A site made of helices and their adjoining loops asks a binder to solve two chemical problems at once: it must cover exposed nonpolar side chains, and it must accommodate the charged groups and backbone atoms among them, which give up water at a cost. Here the site belongs to a YbaB/EbfC DNA-binding family protein from Nocardia, and the binder is a nanobody (VHH). All structures and binding outcomes below are computed predictions, and none comes from an assay.

Target sequence: MSDSDIHPEVQAALDAARDLRHKIADLRERIDAIRARRPSPSGAVIPEVDAMGRLTDLYLAPGTVDRFGCAELISEITAAIRESSADAARQYELLMDSDPWSEEPQAPEAARAEQVS

Starting nanobody: EVQLVESGGGLVQPGGSLRLSCAASGFTFSQYFMSWVRQAPGKGLEWIGRIISDGSTKYNPSLKSLVTISRDNSKNTLYLQMNSLRAEDTATYYCARGGGGGNNLKLLYLFQFGYWGQGTTVTVSS

Backbone model:
Amino acid sequence: MSDSDIHPEVQAALDAARDLRHKIADLRERIDAIRARRPSPSGAVIPEVDAMGRLTDLYLAPGTVDRFGCAELISEITAAIRESSADAARQYELLMDSDPWSEEPQAPEAARAEQVS
Amino acid sequence: EVQLVESGGGLVQPGGSLRLSCAASGFTFSQYFMSWVRQAPGKGLEWIGRIISDGSTKYNPSLKSLVTISRDNSKNTLYLQMNSLRAEDTATYYCARGGGGGNNLKLLYLFQFGYWGQGTTVTVSS
Repeated sequence: MSDSDIHPEVQAALDAARDLRHKIADLRERIDAIRARRPSPSGAVIPEVDAMGRLTDLYLAPGTVDRFGCAELISEITAAIRESSADAARQYELLMDSDPWSEEPQAPEAARAEQVS
Repeated sequence: EVQLVESGGGLVQPGGSLRLSCAASGFTFSQYFMSWVRQAPGKGLEWIGRIISDGSTKYNPSLKSLVTISRDNSKNTLYLQMNSLRAEDTATYYCARGGGGGNNLKLLYLFQFGYWGQGTTVTVSS
């Protein structure tokens, strides 16, 4: 174990590799945590979509099935999933597109409060 | 299943041009950043650039004048146009879903956990 006596160049490389693995794991965790929930036009349907585009949950407000005809309900669900997928992809894009070559500060652009609850 | 299939590679003379294609399936193509990455024989991965959902591009500064990335969302296809090719551009070219390749961390993330194709080989030789 105790190879603190190795060449400083080798030790620096080992430290950098370990640090990089930790950062990759952190990035993966943050990406895996992305969830988007954009309601349908009526507000009756709220899907949950992750960064991979998977539908992870679907909420229908009470009475929705009785309120809409079949075609209208399909339209509501489809619209909500489309909007939620676009929002999840946007969150992923913002996270992944921070470019160290540009020296970006921590910009809170995604903090647009369109989804203020 | 997410699939990415590159094509259009081959032998080209120095100074020539080539357009590569990447056919995407299994996801909503128009919603994602897409990247091109290459690997020369015996070398590591090199990010070429990415294109975001609205068509805006960002390129590796060392390759910026030689490449153009485009997409056709109606055909689920990503393109890489390369001009004035040199022997050092000999490589296997990959498309990948996602951006951020200009950051070494995110390039490695794409390599380890992302979706990318099998690649198409470009050889620039007399």

Residues are numbered sequentially along each chain, without an antibody numbering scheme. Mutations are always in the binder, and target residues are marked as such. Each mutant is compared with the parent, the best design up to that point.

## Mutant 1

With Q31R/N104R, predicted affinity rises. The starting design has no reliable docked position, so there are no earlier contacts to compare. In the mutant, R31 in CDR1 lies against target A86 and A89, small helical residues that may leave room for a long side chain. R104 in CDR3 only grazes target E103. Neither mutation is tested alone, and both are carried forward.

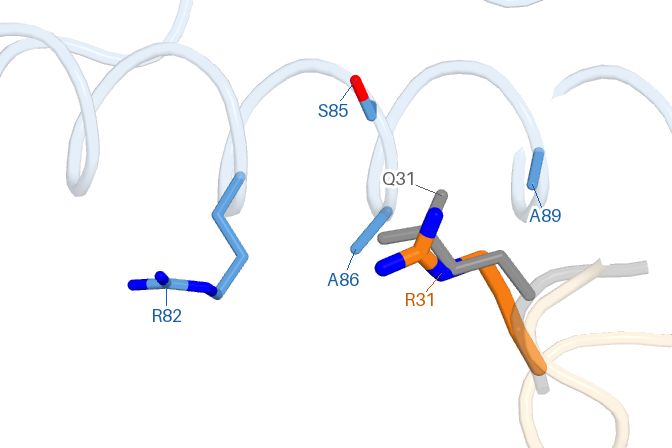
Q31R beside target R82, S85, A86 and A89, with the old side chain gray, the new one orange and target residues blue. Throughout, dashed lines are the polar contacts of just the one model drawn; the discussion ignores those that don't recur across predictions.

## Mutant 2

I52R/R97L is favored by the calculation. Neither old side chain has a steady target contact. R52 in CDR2 now forms a salt bridge with target D97, while L97 in CDR3 nestles against target M52 and Y92 and makes a backbone hydrogen bond to the latter. The pose shifts: binder Y32 joins the same patch and bonds to the backbone of target A51, while binder N103 and K106 lose hydrogen bonds to target P100 and M96. Charge pairing and nonpolar burial could both contribute. This mutant becomes the parent.

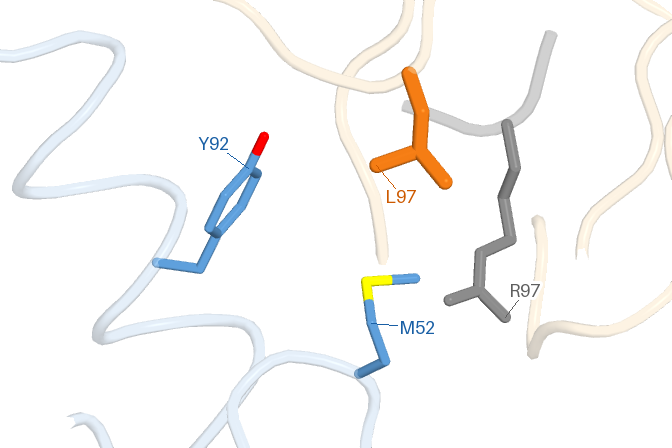
R97L with target M52 and Y92.

## Mutant 3

Predicted affinity falls with F33S/L97R. S33 hydrogen-bonds to target E93 but lacks the ring that covered target E93 and D97. R97 makes no steady contact where leucine met target M52 and Y92. Binder Y32 also loses target A51 and M52, and binder Y115 its bond to target R54. Disruption of the nonpolar patch is a plausible cause, and the parent stands.

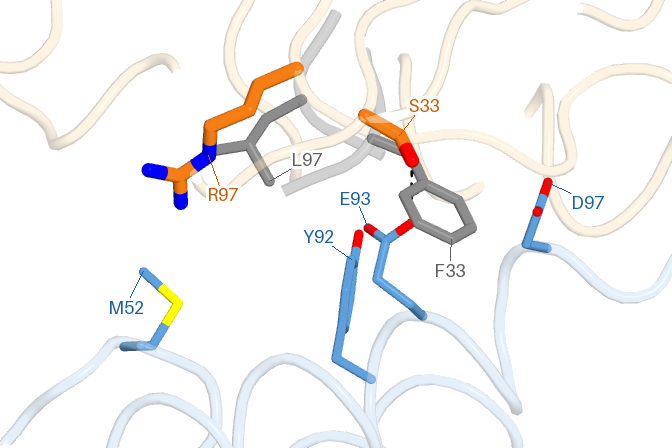
F33S/L97R with target M52, Y92, E93 and D97.

## Mutant 4

K106Y/Y109L is strongly disfavored by the calculation. In the parent's CDR3, K106 rests on target M96 and hydrogen-bonds to target L95 and S98, while Y109 spans target L27, R28, I31 and M96. The mutant cannot be placed with confidence. Leucine may be too short to bridge the two helices, or tyrosine may fit poorly where lysine lay.

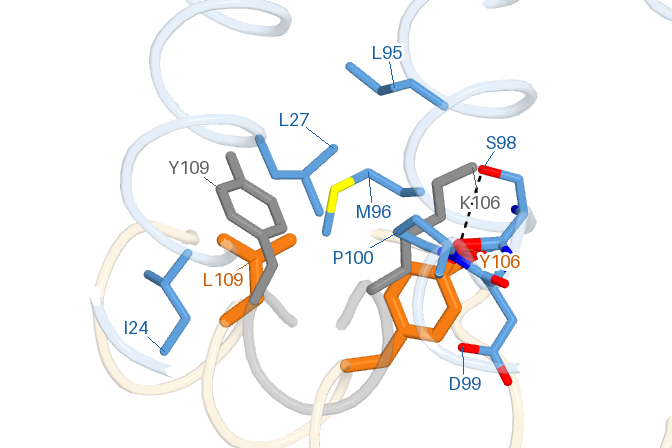
K106Y/Y109L with target I24, L27, L95, M96 and S98.

## Mutant 5

G98I/L110Y/Q112V makes predicted affinity fall sharply, and no dependable pose remains. In the parent, G98 skims target Y92 and E93, L110 contacts target M96, and Q112 brushes target I24. Added bulk at binder positions 98 and 110 could crowd the interface, and a branched residue in place of glycine could restrict how CDR3 bends.

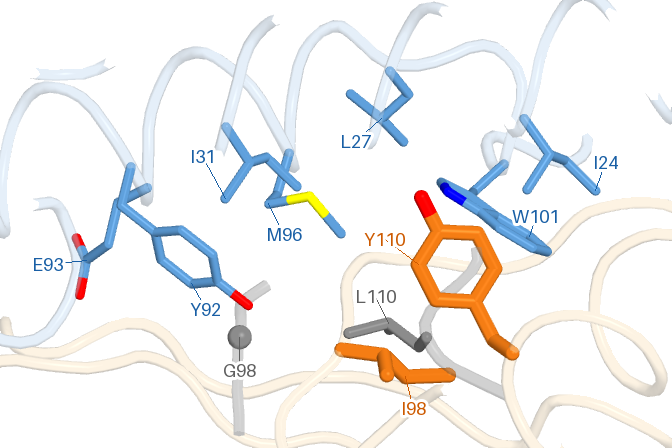
L110Y and G98I with target residues including Y92, E93 and M96.

## Mutant 6

The calculation disfavors G102F/L105V/Y109L. Binder position 102 stays marginal, and V105 keeps target K23 and I24 while adding target L27. L109 reaches target I24, L27 and R28 but misses target I31 and M96, which tyrosine covered. The pose moves, and binder R50 loses its salt bridge to target D97. As in mutant 4, the reach of the ring at 109 may matter, though it is not isolated.

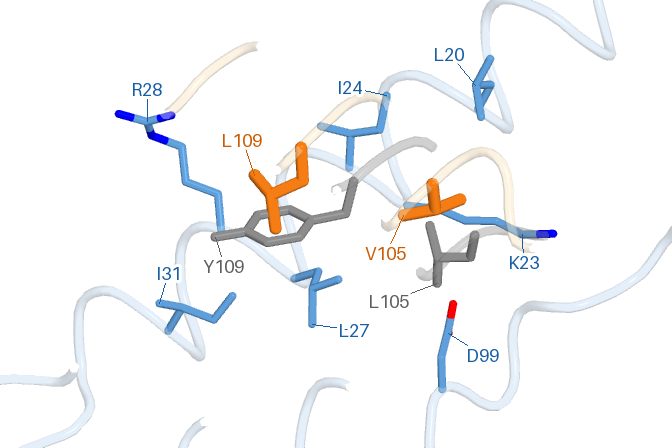
Y109L and L105V with target K23, I24, L27, R28 and I31.

## Mutant 7

For F33L/G99R/G101Q, predicted affinity falls steeply. The parent's F33 and G99 both make backbone hydrogen bonds to target E93, and F33 also lies over target E93 and D97; binder G101 has no steady partner. The mutant has no trustworthy placement. Although arginine might seem suited to this acidic stretch, the glycine-rich loop may need its small size and flexibility to approach the helix.

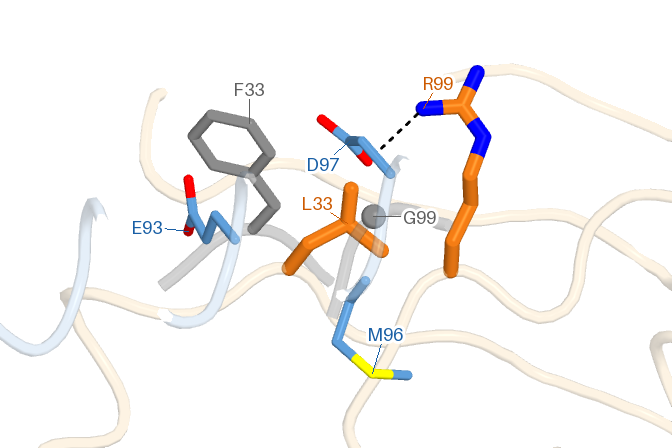
F33L and G99R with target E93, M96 and D97.

## Mutant 8

Y32H/Y59W lowers predicted affinity. Binder Y32 contacts target M52, A89 and Y92 and bonds to the backbone of target A51, whereas the smaller H32 retains only target A89. W59, like the tyrosine before it, scarcely reaches target W101. In the shifted pose, binder R52 gains a salt bridge to target E93, but binder F33 loses its backbone bond there. Thinner packing around H32 may explain the decline.

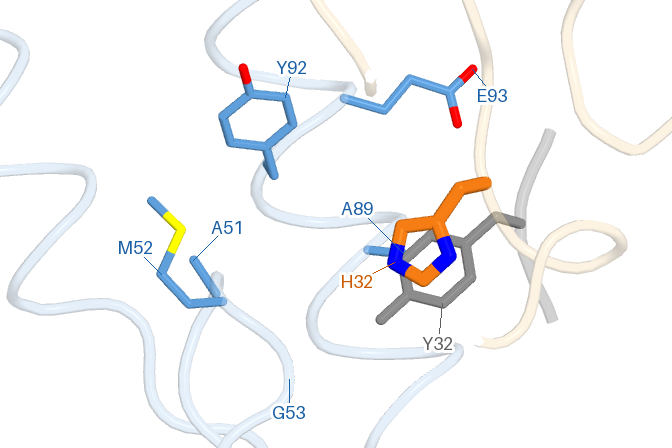
Y32H with target A51, M52, A89 and Y92.

## Mutant 9

K106L/F111L/F113K is disfavored by the calculation. L106 touches target L27 and M96 but gives up lysine's hydrogen bonds to target L95 and S98. Binder position 111 has no steady contact either way. K113 trades phenylalanine's packing against target I24 and R28 for a salt bridge with target D32, and binder L105 also loses target I24. The new contacts apparently do not repay the losses.

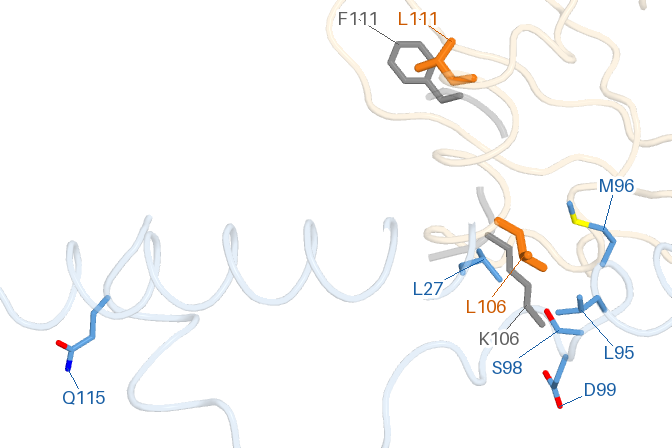
K106L and F111L with target L27, L95, M96 and S98.

## Mutant 10

With K106L/L110G, predicted affinity again falls. L106 stays against target M96 without lysine's hydrogen bonds, and G110 has no side chain to replace leucine's contact with that methionine. The binder shifts, and its L108 leaves target I24. Binder F33 picks up target M96 and binder R52 pairs with target E93, but these gains seem insufficient to offset the looser CDR3 contact.

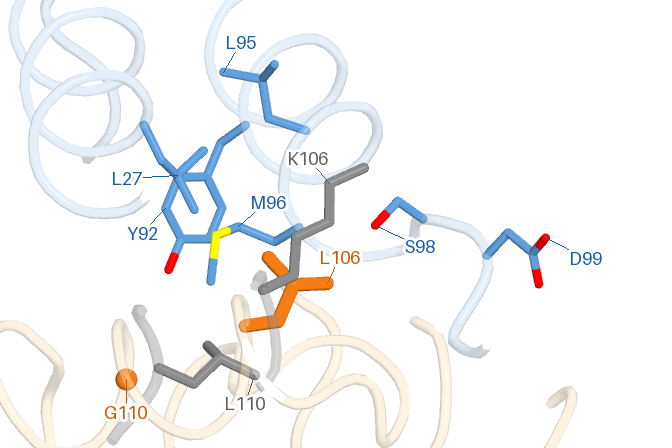
K106L/L110G with target L27, Y92, L95, M96 and S98.

## Mutant 11

Y59E/F111R leaves predicted affinity about the same. Binder Y59 has only a glancing contact with target W101, and E59 has no steady one. Neither residue at binder position 111 engages the target. Both sites probably accept a charge because they lie at or beyond the edge of the interface. Mutant 2 remains the parent.

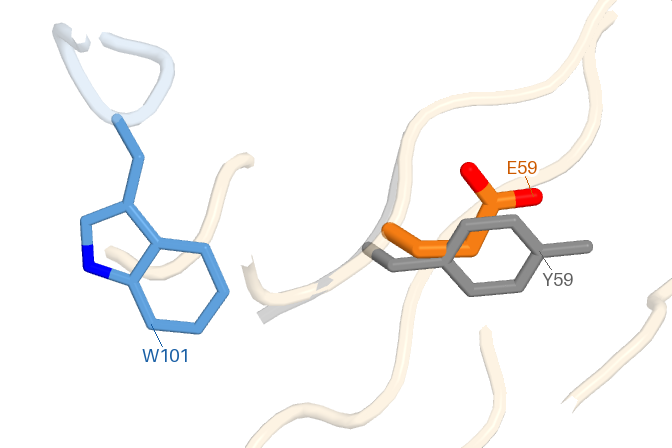
Y59E with target W101.

## Mutant 12

Predicted affinity rises with R50K/F111M/F113D. K50 in CDR2 keeps the salt bridge to target D97 and adds a hydrogen bond to the backbone of target S98, although binder R52 loses its own bridge to target D97. D113 gives up target I24 but stays against target R28, now pairing with its charge. M111 makes no steady contact. The new polar interactions are plausible contributors, with their shares unresolved. All three mutations pass into the new parent.

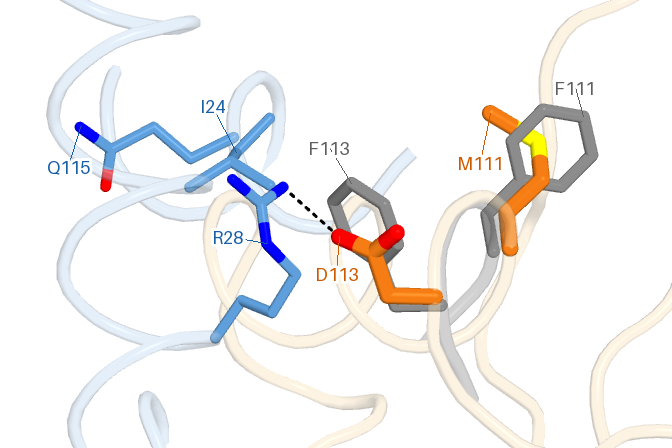
F113D and F111M with target I24, R28 and Q115.

## Mutant 13

R52N/K106L is roughly neutral in the calculation. In this parent R52 only brushes target D97, so N52 has little to lose. L106 drops the backbone bond to target L95 and lies against target M96 and D97, while binder F33 and G99 gain contacts with target M96. Lysine's hydrogen bond thus appears dispensable in this setting. The parent is retained.

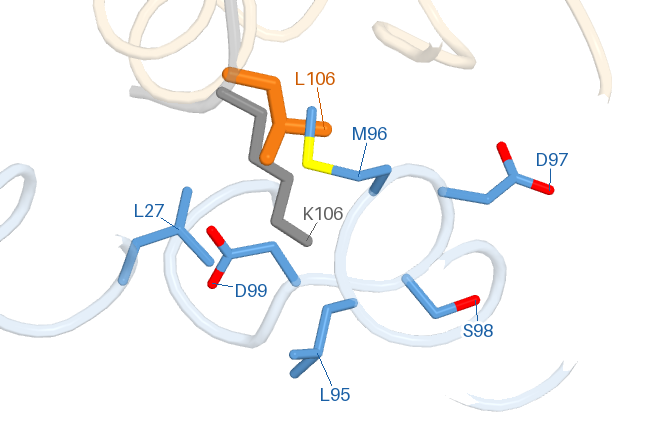
K106L with target L27, L95, M96 and D97.

## Mutant 14

L107N/Y109F/L110I brings a large fall in predicted affinity. Binder position 107 has no steady contact before or after, and F109 meets the same target residues as tyrosine. I110 largely withdraws from target M96, and binder L97 loses its backbone bond to target Y92. These modest changes do not fully explain so large a drop; loop shape or the missing hydroxyl could be involved.

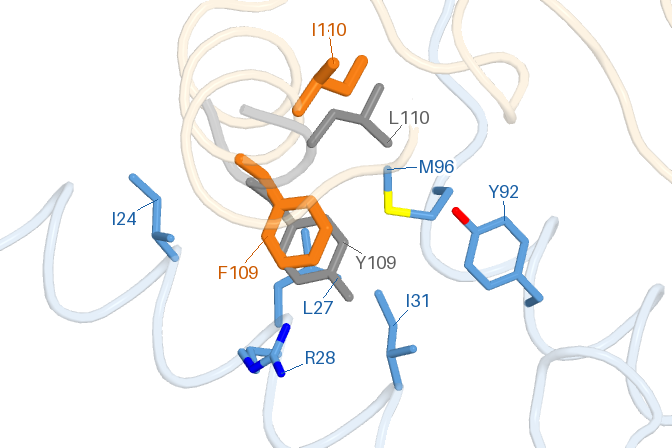
Y109F and L110I with target L27, R28, I31, Y92 and M96.

## Mutant 15

Predicted affinity holds about steady with F33S/D113K. S33 keeps the backbone bond to target E93 and replaces ring packing with another hydrogen bond to it. K113 pairs with target D32 in place of target R28, and binder R52 regains its bridge to target D97. The tolerance of serine here suggests that L97R was the larger liability in mutant 3, though the backgrounds differ. Neither mutation is kept.

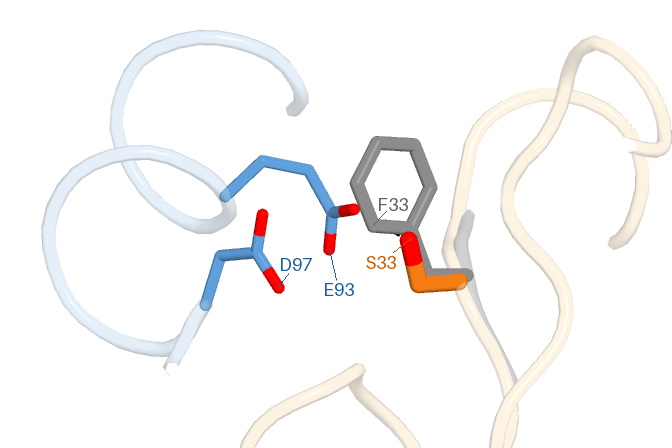
F33S with target E93 and D97.

## Mutant 16

The calculation strongly disfavors K50R/L97R, and the binder's position becomes uncertain. The parent's K50 engages target D97 and S98, and its L97 sits against target M52 and Y92. Since R50 supported a salt bridge in an earlier parent, the likelier problem is the charged R97 at a largely nonpolar patch, consistent with mutant 3.

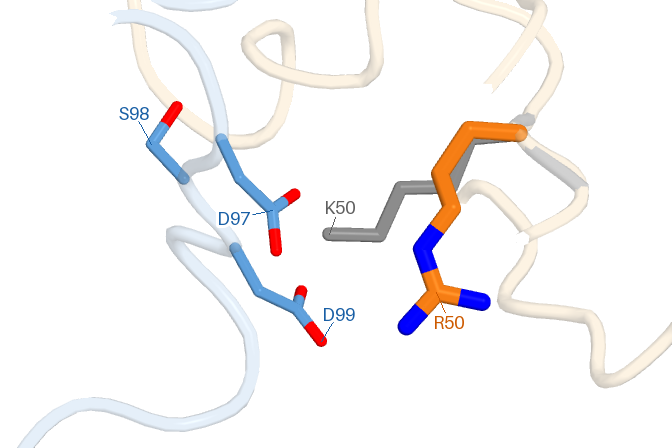
K50R, laid onto the parent's pose, with target D97, S98 and D99.

## Mutant 17

Y32L/G102Y/Y109E sends predicted affinity far down, leaving no reliable pose. Two well-connected binder rings disappear: Y32 from target M52, A89 and Y92, and Y109 from target L27, R28, I31 and M96. Glutamate would probably be costly to bury in the latter patch despite its arginine. Y102 also adds bulk where glycine skirted target S98 and P100. The three effects cannot be separated.

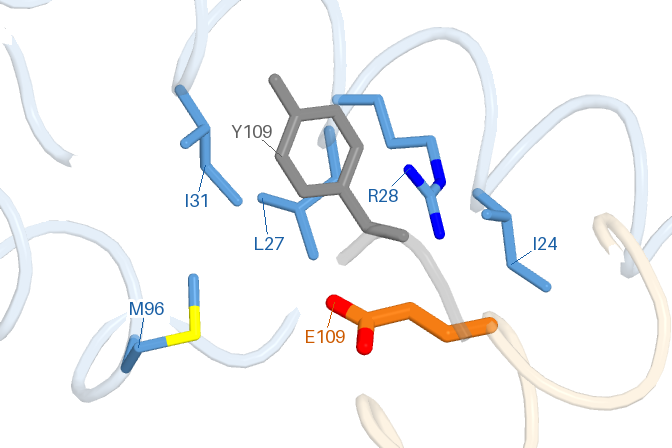
Y109E with target I24, L27, R28, I31 and M96.

## Mutant 18

With Y32H/K106L/D113K, predicted affinity is essentially unchanged. H32 loses target M52 but, unlike in mutant 8, keeps target A51 and Y92 as well as A89. Binder F27 and T28 take up contact with target M52, which may compensate. L106 exchanges the bond to target L95 for contact with target L27, and K113 again pairs with target D32. The parent stays.

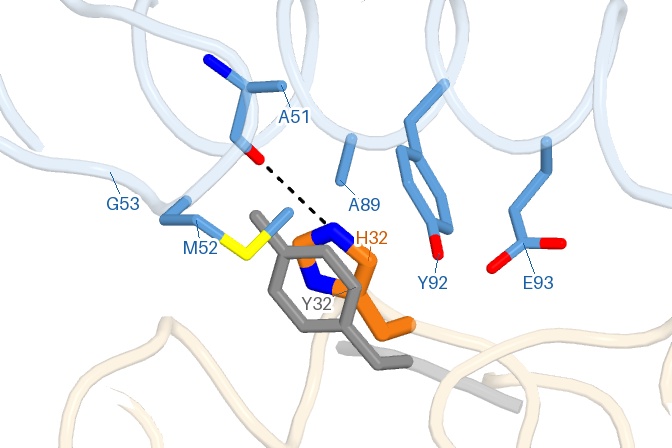
Y32H with target A51, M52, G53, A89 and Y92.

## What the predictions favor

The best design is mutant 12, which carries Q31R/R50K/I52R/R97L/N104R/F111M/F113D. Its predicted affinity is far above that of the start, and its interface is modelled with moderate confidence.

Final nanobody: EVQLVESGGGLVQPGGSLRLSCAASGFTFSRYFMSWVRQAPGKGLEWIGKIRSDGSTKYNPSLKSLVTISRDNSKNTLYLQMNSLRAEDTATYYCALGGGGGNRLKLLYLMQDGYWGQGTTVTVSS

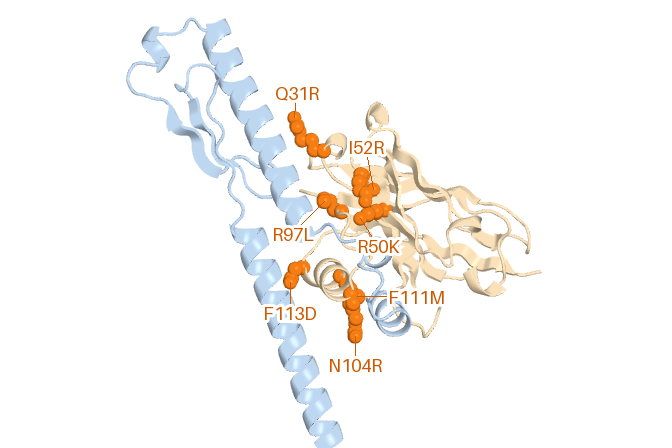
The whole final complex, with the target pale blue, the binder pale orange and side chains that differ from the start as orange spheres.

The predictions favor a binder that covers two nonpolar patches. Leucine at binder position 97 and tyrosine at 32 meet target M52 and Y92, with histidine at 32 tolerated in only one of two settings. Binder Y109 spans target L27, R28, I31 and M96, flanked by leucines at 105, 108 and 110. Glycines at binder positions 99 and 100 make backbone hydrogen bonds to target E93 and M96.

Around these patches, the favored design matches charges. Binder K50 and K58 pair with target D97 and D99, and binder position 113 can use either aspartate toward target R28 or lysine toward target D32. Binder positions 59 and 111 appear permissive, while serine at 33 and leucine at 106 are accepted in some combinations.

The calculation disfavors designs that put arginine at binder position 97, replace Y109 or L110, or add bulky residues to the CDR3 glycine run. Because every mutant combines mutations, these preferences remain inferences about individual positions.